Interviewer: The target is a ToxN/AbiQ family toxin from a type III toxin-antitoxin system of Fusobacterium. Its sequence is: MERLRFYEVDLDYMEYIQKVEKKIMDSINSKSNRKFIGIVLKIDNLDYIIPLTSPKEKHKKMKNNIDFLKIDNGLLGAINFNNMFPVPKELHFEKDINLEMDIKYKNLLINQISWCNVSSNKEKIYRTAERLYKEITSKREKSHFWSRCCDFILLEKIAKEYKKTN

The starting design is an 85-residue helical minibinder: GIKEMQKLQEKAAGKLPPSAGPVASFYFMQYEDKYNAVQRNPGDKKKELELKQAAELAIKEARIVAAGQPEDAQQAVQALITALQ

The two are predicted to dock like this:
Amino acid sequence: MERLRFYEVDLDYMEYIQKVEKKIMDSINSKSNRKFIGIVLKIDNLDYIIPLTSPKEKHKKMKNNIDFLKIDNGLLGAINFNNMFPVPKELHFEKDINLEMDIKYKNLLINQISWCNVSSNKEKIYRTAERLYKEITSKREKSHFWSRCCDFILLEKIAKEYKKTN
Amino acid sequence: GIKEMQKLQEKAAGKLPPSAGPVASFYFMQYEDKYNAVQRNPGDKKKELELKQAAELAIKEARIVAAGQPEDAQQAVQALITALQ
Repeated sequence: MERLRFYEVDLDYMEYIQKVEKKIMDSINSKSNRKFIGIVLKIDNLDYIIPLTSPKEKHKKMKNNIDFLKIDNGLLGAINFNNMFPVPKELHFEKDINLEMDIKYKNLLINQISWCNVSSNKEKIYRTAERLYKEITSKREKSHFWSRCCDFILLEKIAKEYKKTN
Repeated sequence: GIKEMQKLQEKAAGKLPPSAGPVASFYFMQYEDKYNAVQRNPGDKKKELELKQAAELAIKEARIVAAGQPEDAQQAVQALITALQ
């Protein structure tokens, strides 16, 4: 299992994929440099990445589930696997945390990525992504998680159809 | 090599409190990236310099987080620092 890293995604691609999947909508409009963790799955030259949320009081009370994992019991936010989505390899870019100017935000990112890369946590992150992918792609509408999860098969289809120059 | 340093980092991080261990681990992970870049690109002087700079930063930050910690934590961090030098 490779080290988890923060990524940014090509903005034109984000706009394109959001037209199909509104659950990703918040990633751009008010947070143009929102952070994603990955790569958690590799499917047909597509790389899956996941949005991280900043810590909120509600995270402390939420329970982990197949589509949701608290970071440090919610003290460092959460991983919303239901919002993971495929990105062509050339359209994601590693974020350099050292370039972050806001010291408090930089420290949050350091703590988040370090927690994610503790061996047991990293294993759980990879395993959770794989389990949710299998649940959604095999059961689809029959899954309890279907209504709040991205349609991975549909997103992979439109990702393969994406043409950056056209 | 790098596997020995990984063991030293894991031991040092395990001796540090939650406010300090993640910081040391982060800068070590950056060192690892530069170490692997040098291994993949033998003789590249630019990458060798970047590795040296990453080691110096990892040492600096490790010293900062070890300051005032119990003796066993300081010893574990010093072992890592020695390996990075």

Where does it sit?

Designer: On a helical patch that includes the target's Ile97, Asn98, Ile110, Asn111, Ile113, Ser114 and Asn117, bordered by charged residues such as Arg3, Arg5, Asp72 and Glu94. All structures and binding effects here are inferred by computation, not measured.

The binder presents its second helix. Its Pro22 rests against Asn111 and has a backbone hydrogen bond to Ser114, while Phe26 lies on the isoleucines. Its Met29 contacts Arg3, Ser114 and Asn117, and Gln30 hydrogen-bonds to Asn98. Its Asp33 forms salt bridges with Arg3 and Arg5, close to the like charge of Glu94.

Interviewer: With that design as the template, what's the binding verdict on Q30K?

Designer: Unfavorable: much weaker predicted binding. The neutral amide that bonds to the target's Asn98 becomes a longer, positive side chain, and the candidate has no reliable placement. Lysine's charge or reach may suit this spot poorly.

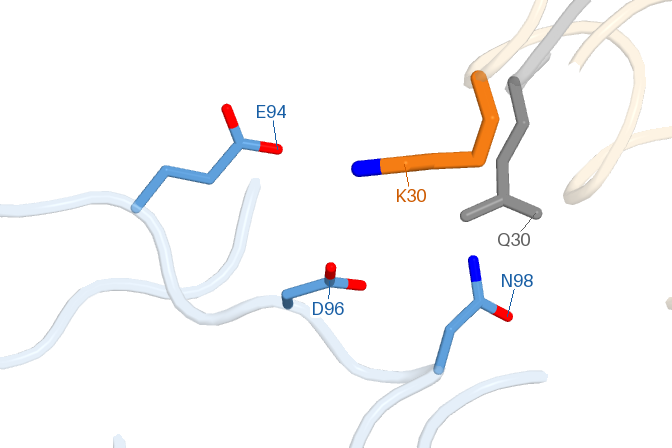
Q30K beside target Glu94, Asp96 and Asn98, with the old side chain gray, the new one orange and target residues blue. In every panel, a dashed line is a polar contact in that particular model; only those that persist from model to model count as bonds in the text.

Interviewer: Would P22A help or hurt the interaction?

Designer: It is predicted to help, and this candidate becomes the template. Alanine keeps proline's contact with the target's Asn111 and the backbone bond to Ser114, so the contacts don't explain the gain. Alanine may simply fit the helix more comfortably.

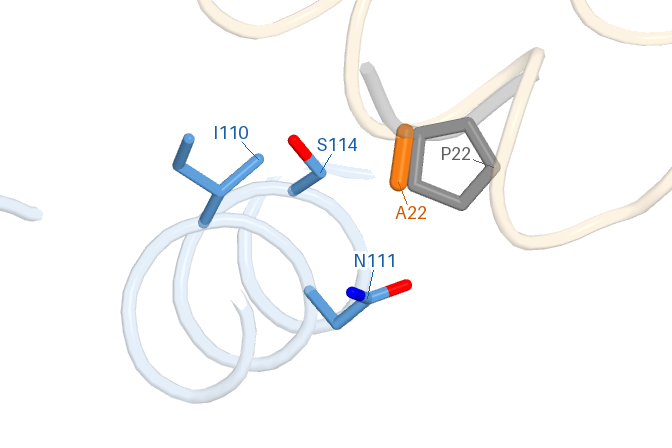
P22A with target Ile110, Asn111 and Ser114.

Interviewer: Is the P18S/S19T/F26R candidate a weaker or stronger partner?

Designer: Far weaker, the prediction suggests, with no dependable binding position. In the template, binder Pro18 and Ser19 only graze the target's Asn111, whereas Phe26 covers Ile97, Ile110 and Ile113. Putting a charge on that greasy surface is a plausible cause, though the mutations aren't separated.

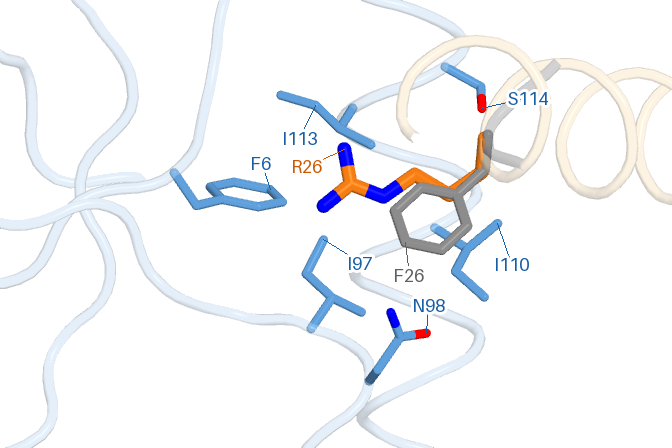
F26R, laid onto the template's pose, near target Ile97, Ile110 and Ile113.

Interviewer: What's the verdict on F26N/Q30H/D33M?

Designer: Strongly unfavorable for predicted binding, and no convincing complex emerges. A small polar amide replaces the ring on the target's isoleucines, histidine replaces the partner of Asn98, and methionine has no charge to offer Arg3 and Arg5. Any of these could contribute.

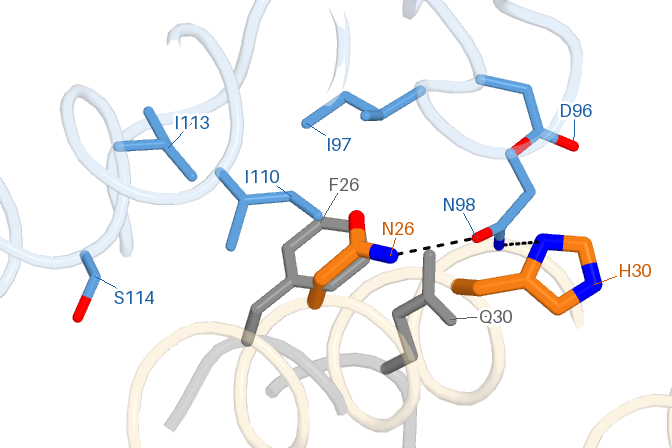
F26N and Q30H with target Ile97, Asn98, Ile110 and Ile113.

Interviewer: Does F26H/Q30E/D33W help or hurt?

Designer: It hurts badly in the prediction, leaving the binder's position uncertain. Histidine keeps a ring for the target's isoleucines, but a smaller, more polar one. Glutamate changes the amide facing Asn98 to an acid, and tryptophan can't reproduce aspartate's salt bridges. The blame can't be divided among them.

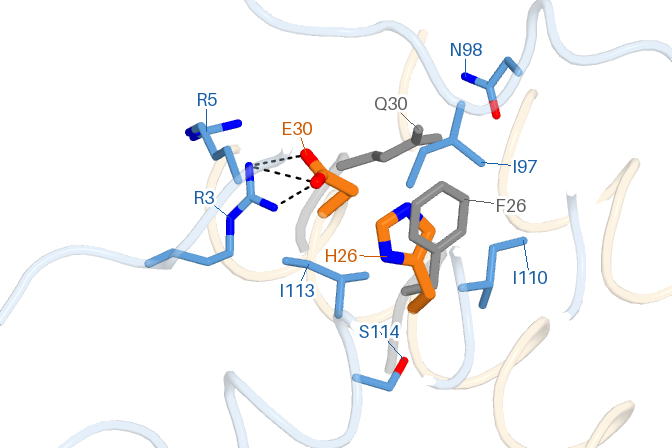
F26H and Q30E with target Ile97, Asn98, Ile110 and Ile113.

Interviewer: Does S25K/F26L/D33S make a weaker or stronger partner?

Designer: A much weaker one is expected, with no settled arrangement on the target. Binder Ser25, which only brushes the target's Ser114, becomes long and positive. Leucine stays hydrophobic but lacks phenylalanine's broad face, and serine gives up the charge pairing with Arg3 and Arg5. Packing and electrostatics may both suffer.

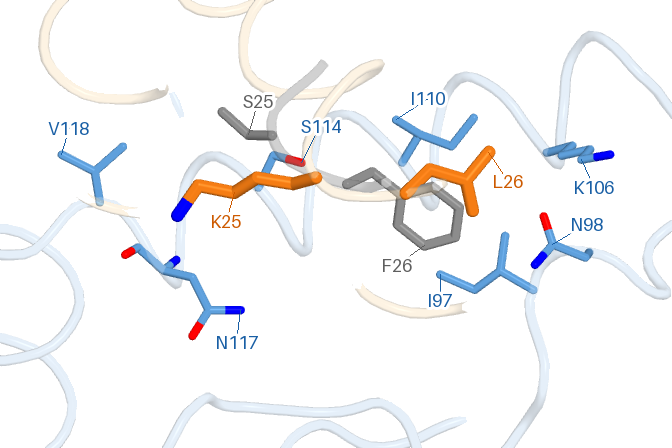
F26L and S25K with target Ile97, Ile110, Ser114 and Asn117.

Interviewer: And the verdict on D33R alone?

Designer: Unfavorable, with far weaker computed binding and no trustworthy pose. The template's aspartate pairs with the target's Arg3 and Arg5, and an arginine would probably repel both. Any attraction to nearby Glu94 seems insufficient to compensate.

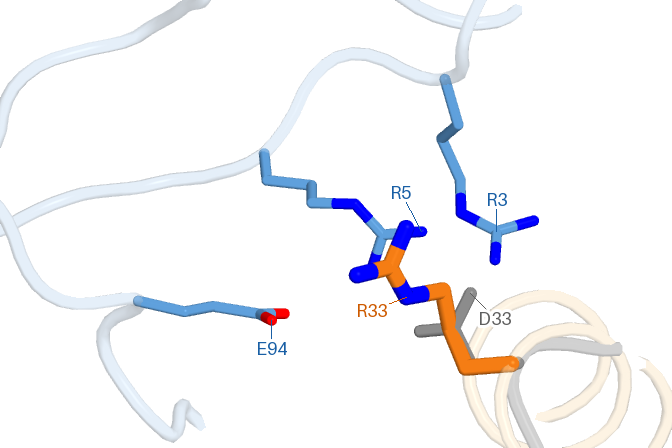
D33R, laid onto the template's pose, with target Arg3, Arg5 and Glu94.

Interviewer: Would E10L/M29F/D33W help or hurt?

Designer: Hurt, by a large predicted margin, and the candidate can't be placed with confidence. Glu10, on the binder's first helix, hardly reaches the target's Ser119. Met29, which in this template lies against Arg3 and Asn117 with a backbone bond to Arg3, becomes aromatic. Removing the binder's Asp33 is a likely problem, but it isn't isolated here.

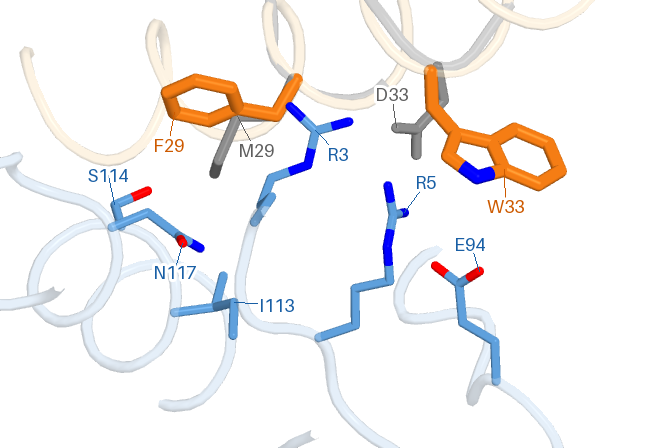
D33W and M29F, laid onto the template's pose, with target Arg3, Arg5, Glu94 and Asn117.

Interviewer: Is the M29E candidate weaker or stronger?

Designer: Much weaker, as modelled. Glutamate keeps the packing and backbone bond with the target's Arg3 and even adds a salt bridge to it. However, the contact with Asn117 goes, as does the backbone bond between binder Ala22 and target Ser114. A new charge pair apparently can't make up for poorer seating along the helix.

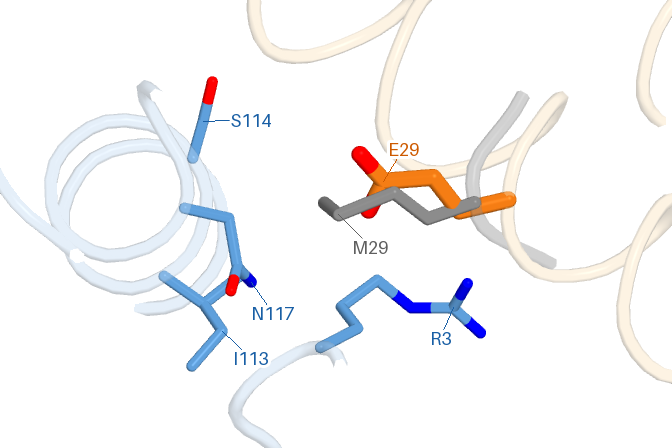
M29E with target Arg3, Ile113, Ser114 and Asn117.

Interviewer: What's the binding verdict on M29W?

Designer: Favorable: stronger predicted binding, so the template now carries P22A/M29W. Tryptophan retains methionine's contacts with the target's Arg3 and Asn117, including the backbone bond, and also reaches Ser114. Its broad ring probably covers this surface more fully, since even polar side chains offer atoms to pack against.

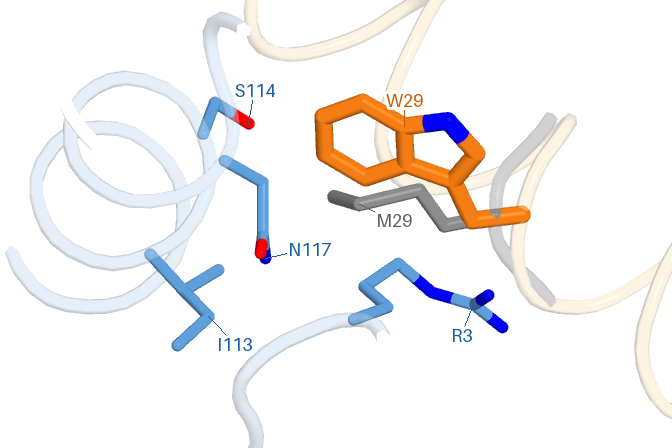
M29W with target Arg3, Ile113, Ser114 and Asn117.

Interviewer: Would A22D help or hurt the interaction?

Designer: It is expected to hurt greatly. Aspartate keeps alanine's contacts and adds packing against the target's Ser114, but binder Ser19 loses the hydrogen bond it makes to Asn111 in this template. A short, negative side chain may be costly to pull out of water here, and may disturb its neighbors.

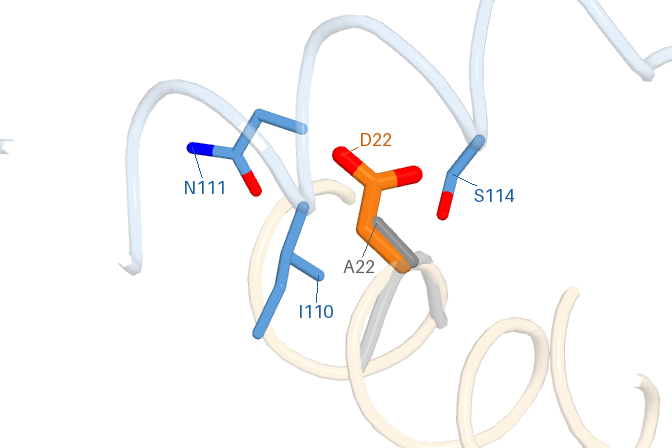
A22D with target Ile110, Asn111 and Ser114.

Interviewer: Is F26M a weaker or stronger partner for the target?

Designer: Far weaker, by the prediction. Methionine touches the target's Ile97 and Ile110, just as phenylalanine does in the template. Binder Ala22 gains contact with Ile110 but loses its backbone bond to Ser114, hinting at a shifted helix. A flexible chain may support the interface less well than a rigid ring, even with the same neighbors.

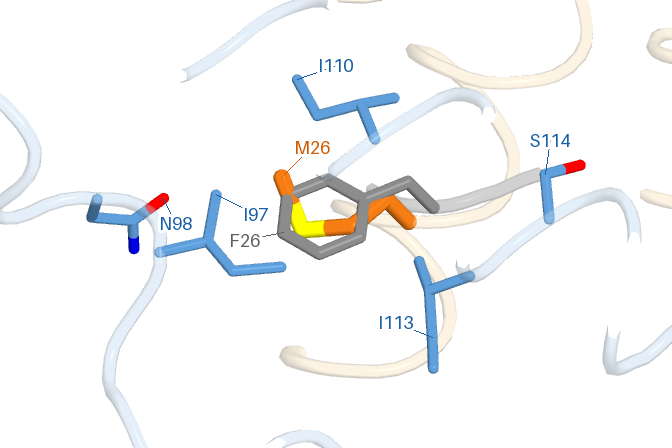
F26M with target Ile97, Ile110, Ile113 and Ser114.

Interviewer: How does the verdict fall on W29S?

Designer: Unfavorable: weaker computed binding. Serine still touches the target's Arg3, but loses the backbone bond to it and the packing against Ser114 and Asn117. Binder Gln30 also lets go of Asn98. Serine seems too small to span the surface that tryptophan covers.

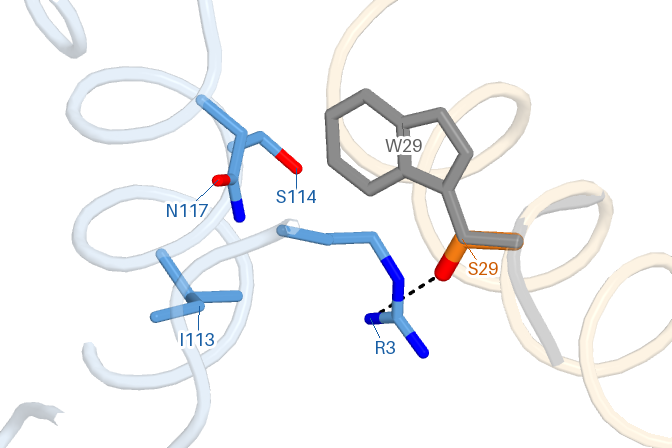
W29S with target Arg3, Ile113, Ser114 and Asn117.

Interviewer: Does D33Q help or hurt?

Designer: It hurts predicted binding severely, and no well-defined complex remains. Glutamine is polar and would remove the like charge beside the target's Glu94, but it can't form salt bridges with Arg3 and Arg5. This single mutation suggests that the negative charge matters, although glutamine is also longer.

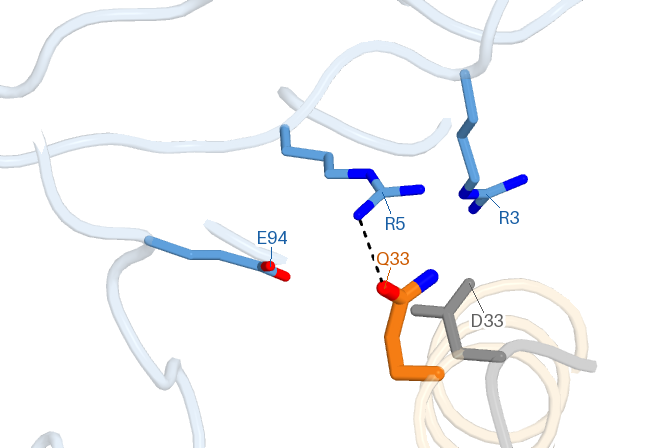
D33Q with target Arg3, Arg5 and Glu94.

Interviewer: Is the F26R/Y27L/D33L candidate weaker or stronger?

Designer: Much weaker, the modelling indicates, with no credible placement. It offers a charge to the target's isoleucines and a hydrocarbon to its arginines, a likely mismatch in both places. Binder Tyr27 only skims Asn98, Lys106 and Ile110 in the template, and its share of the loss is unknown.

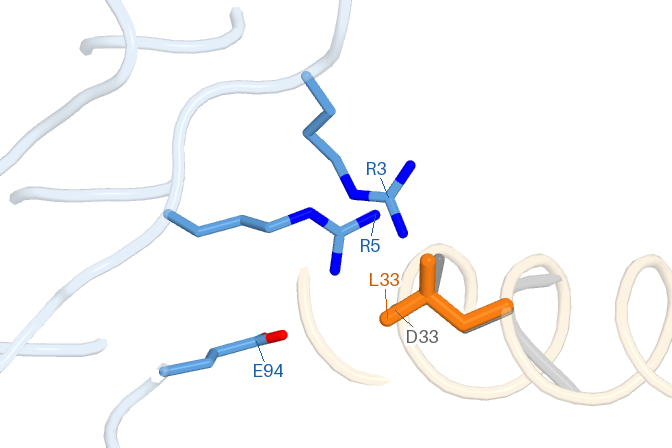
D33L, laid onto the template's pose, with target Arg3, Arg5 and Glu94.

Interviewer: What's the verdict on A22R/A66S/T82N?

Designer: Favorable: binding is predicted to strengthen, and all three mutations enter the template. Arginine keeps alanine's contacts, reaches the target's Asp72 for a salt bridge, hydrogen-bonds to Asn111 and lies against Ser114. Binder Tyr27 also settles onto Ile110. Positions 66 and 82, on the binder's third and fourth helices, make no lasting target contact before or after. Arg22 is therefore the likeliest contributor, but no candidate isolates it.

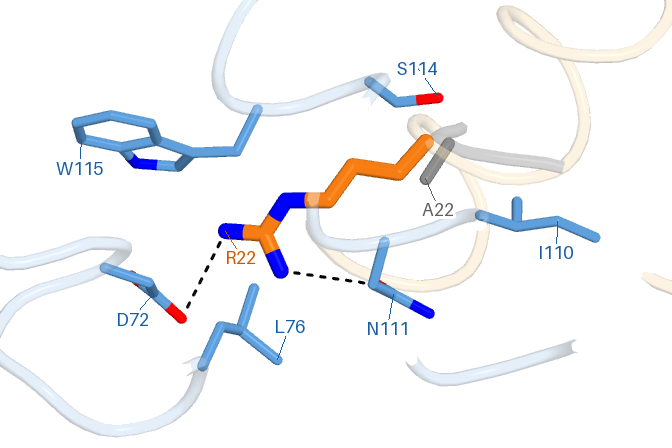
A22R with target Asp72, Leu76, Asn111, Ser114 and Trp115.

Interviewer: Would Q30E help or hurt?

Designer: Neither, really: predicted binding is about the same, and the template keeps Gln30. Glutamate loses the hydrogen bond to the target's Asn98, while binder Asp33 is no longer close to the like charge of Glu94. Those effects may cancel, or the hydrogen bond may be worth little.

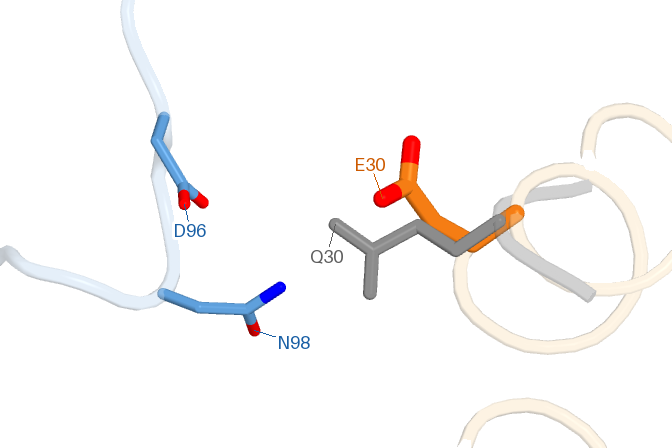
Q30E with target Asp96 and Asn98.

Interviewer: Which design comes out best overall?

Designer: The one carrying P22R/M29W/A66S/T82N relative to the start. Its predicted binding is far better than the starting design's, and its interface is modelled with confidence. Its sequence is: GIKEMQKLQEKAAGKLPPSAGRVASFYFWQYEDKYNAVQRNPGDKKKELELKQAAELAIKEARIVSAGQPEDAQQAVQALINALQ

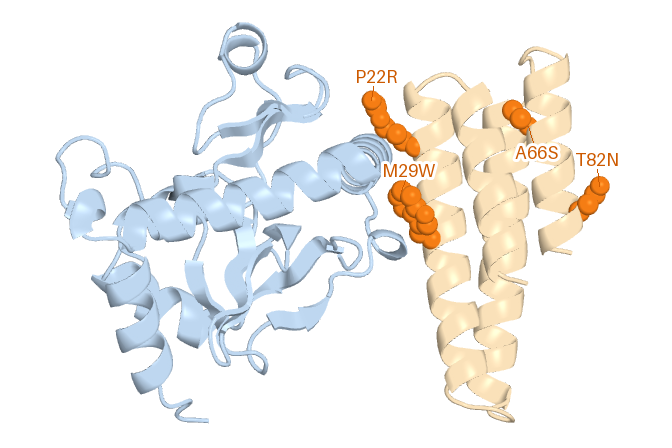
The final complex, with the target pale blue, the binder pale orange and the side chains of P22R/M29W/A66S/T82N as orange spheres.

Interviewer: What does this target want from a binder?

Designer: The predictions favor a helix that presents positions 22, 26, 29 and 33 along one face. At 26 they favor phenylalanine against the target's Ile97, Ile110 and Ile113, where even methionine falls far short. At 33 they favor aspartate paired with Arg3 and Arg5, and every candidate that replaces it loses a reliable pose. At 29 they prefer tryptophan spread across Arg3, Ser114 and Asn117. At 22 alanine improves on proline, and the best design has an arginine reaching Asp72.

Around that core, the binder's Ser19 bonds to Asn111, its Tyr27 rests on Ile110 and its Glu32 pairs with Arg3. Position 30 accepts glutamine or glutamate. The predictions argue against lysine at 30, aspartate at 22, a small or acidic side chain at 29, and giving up either the phenyl ring at 26 or the negative charge at 33.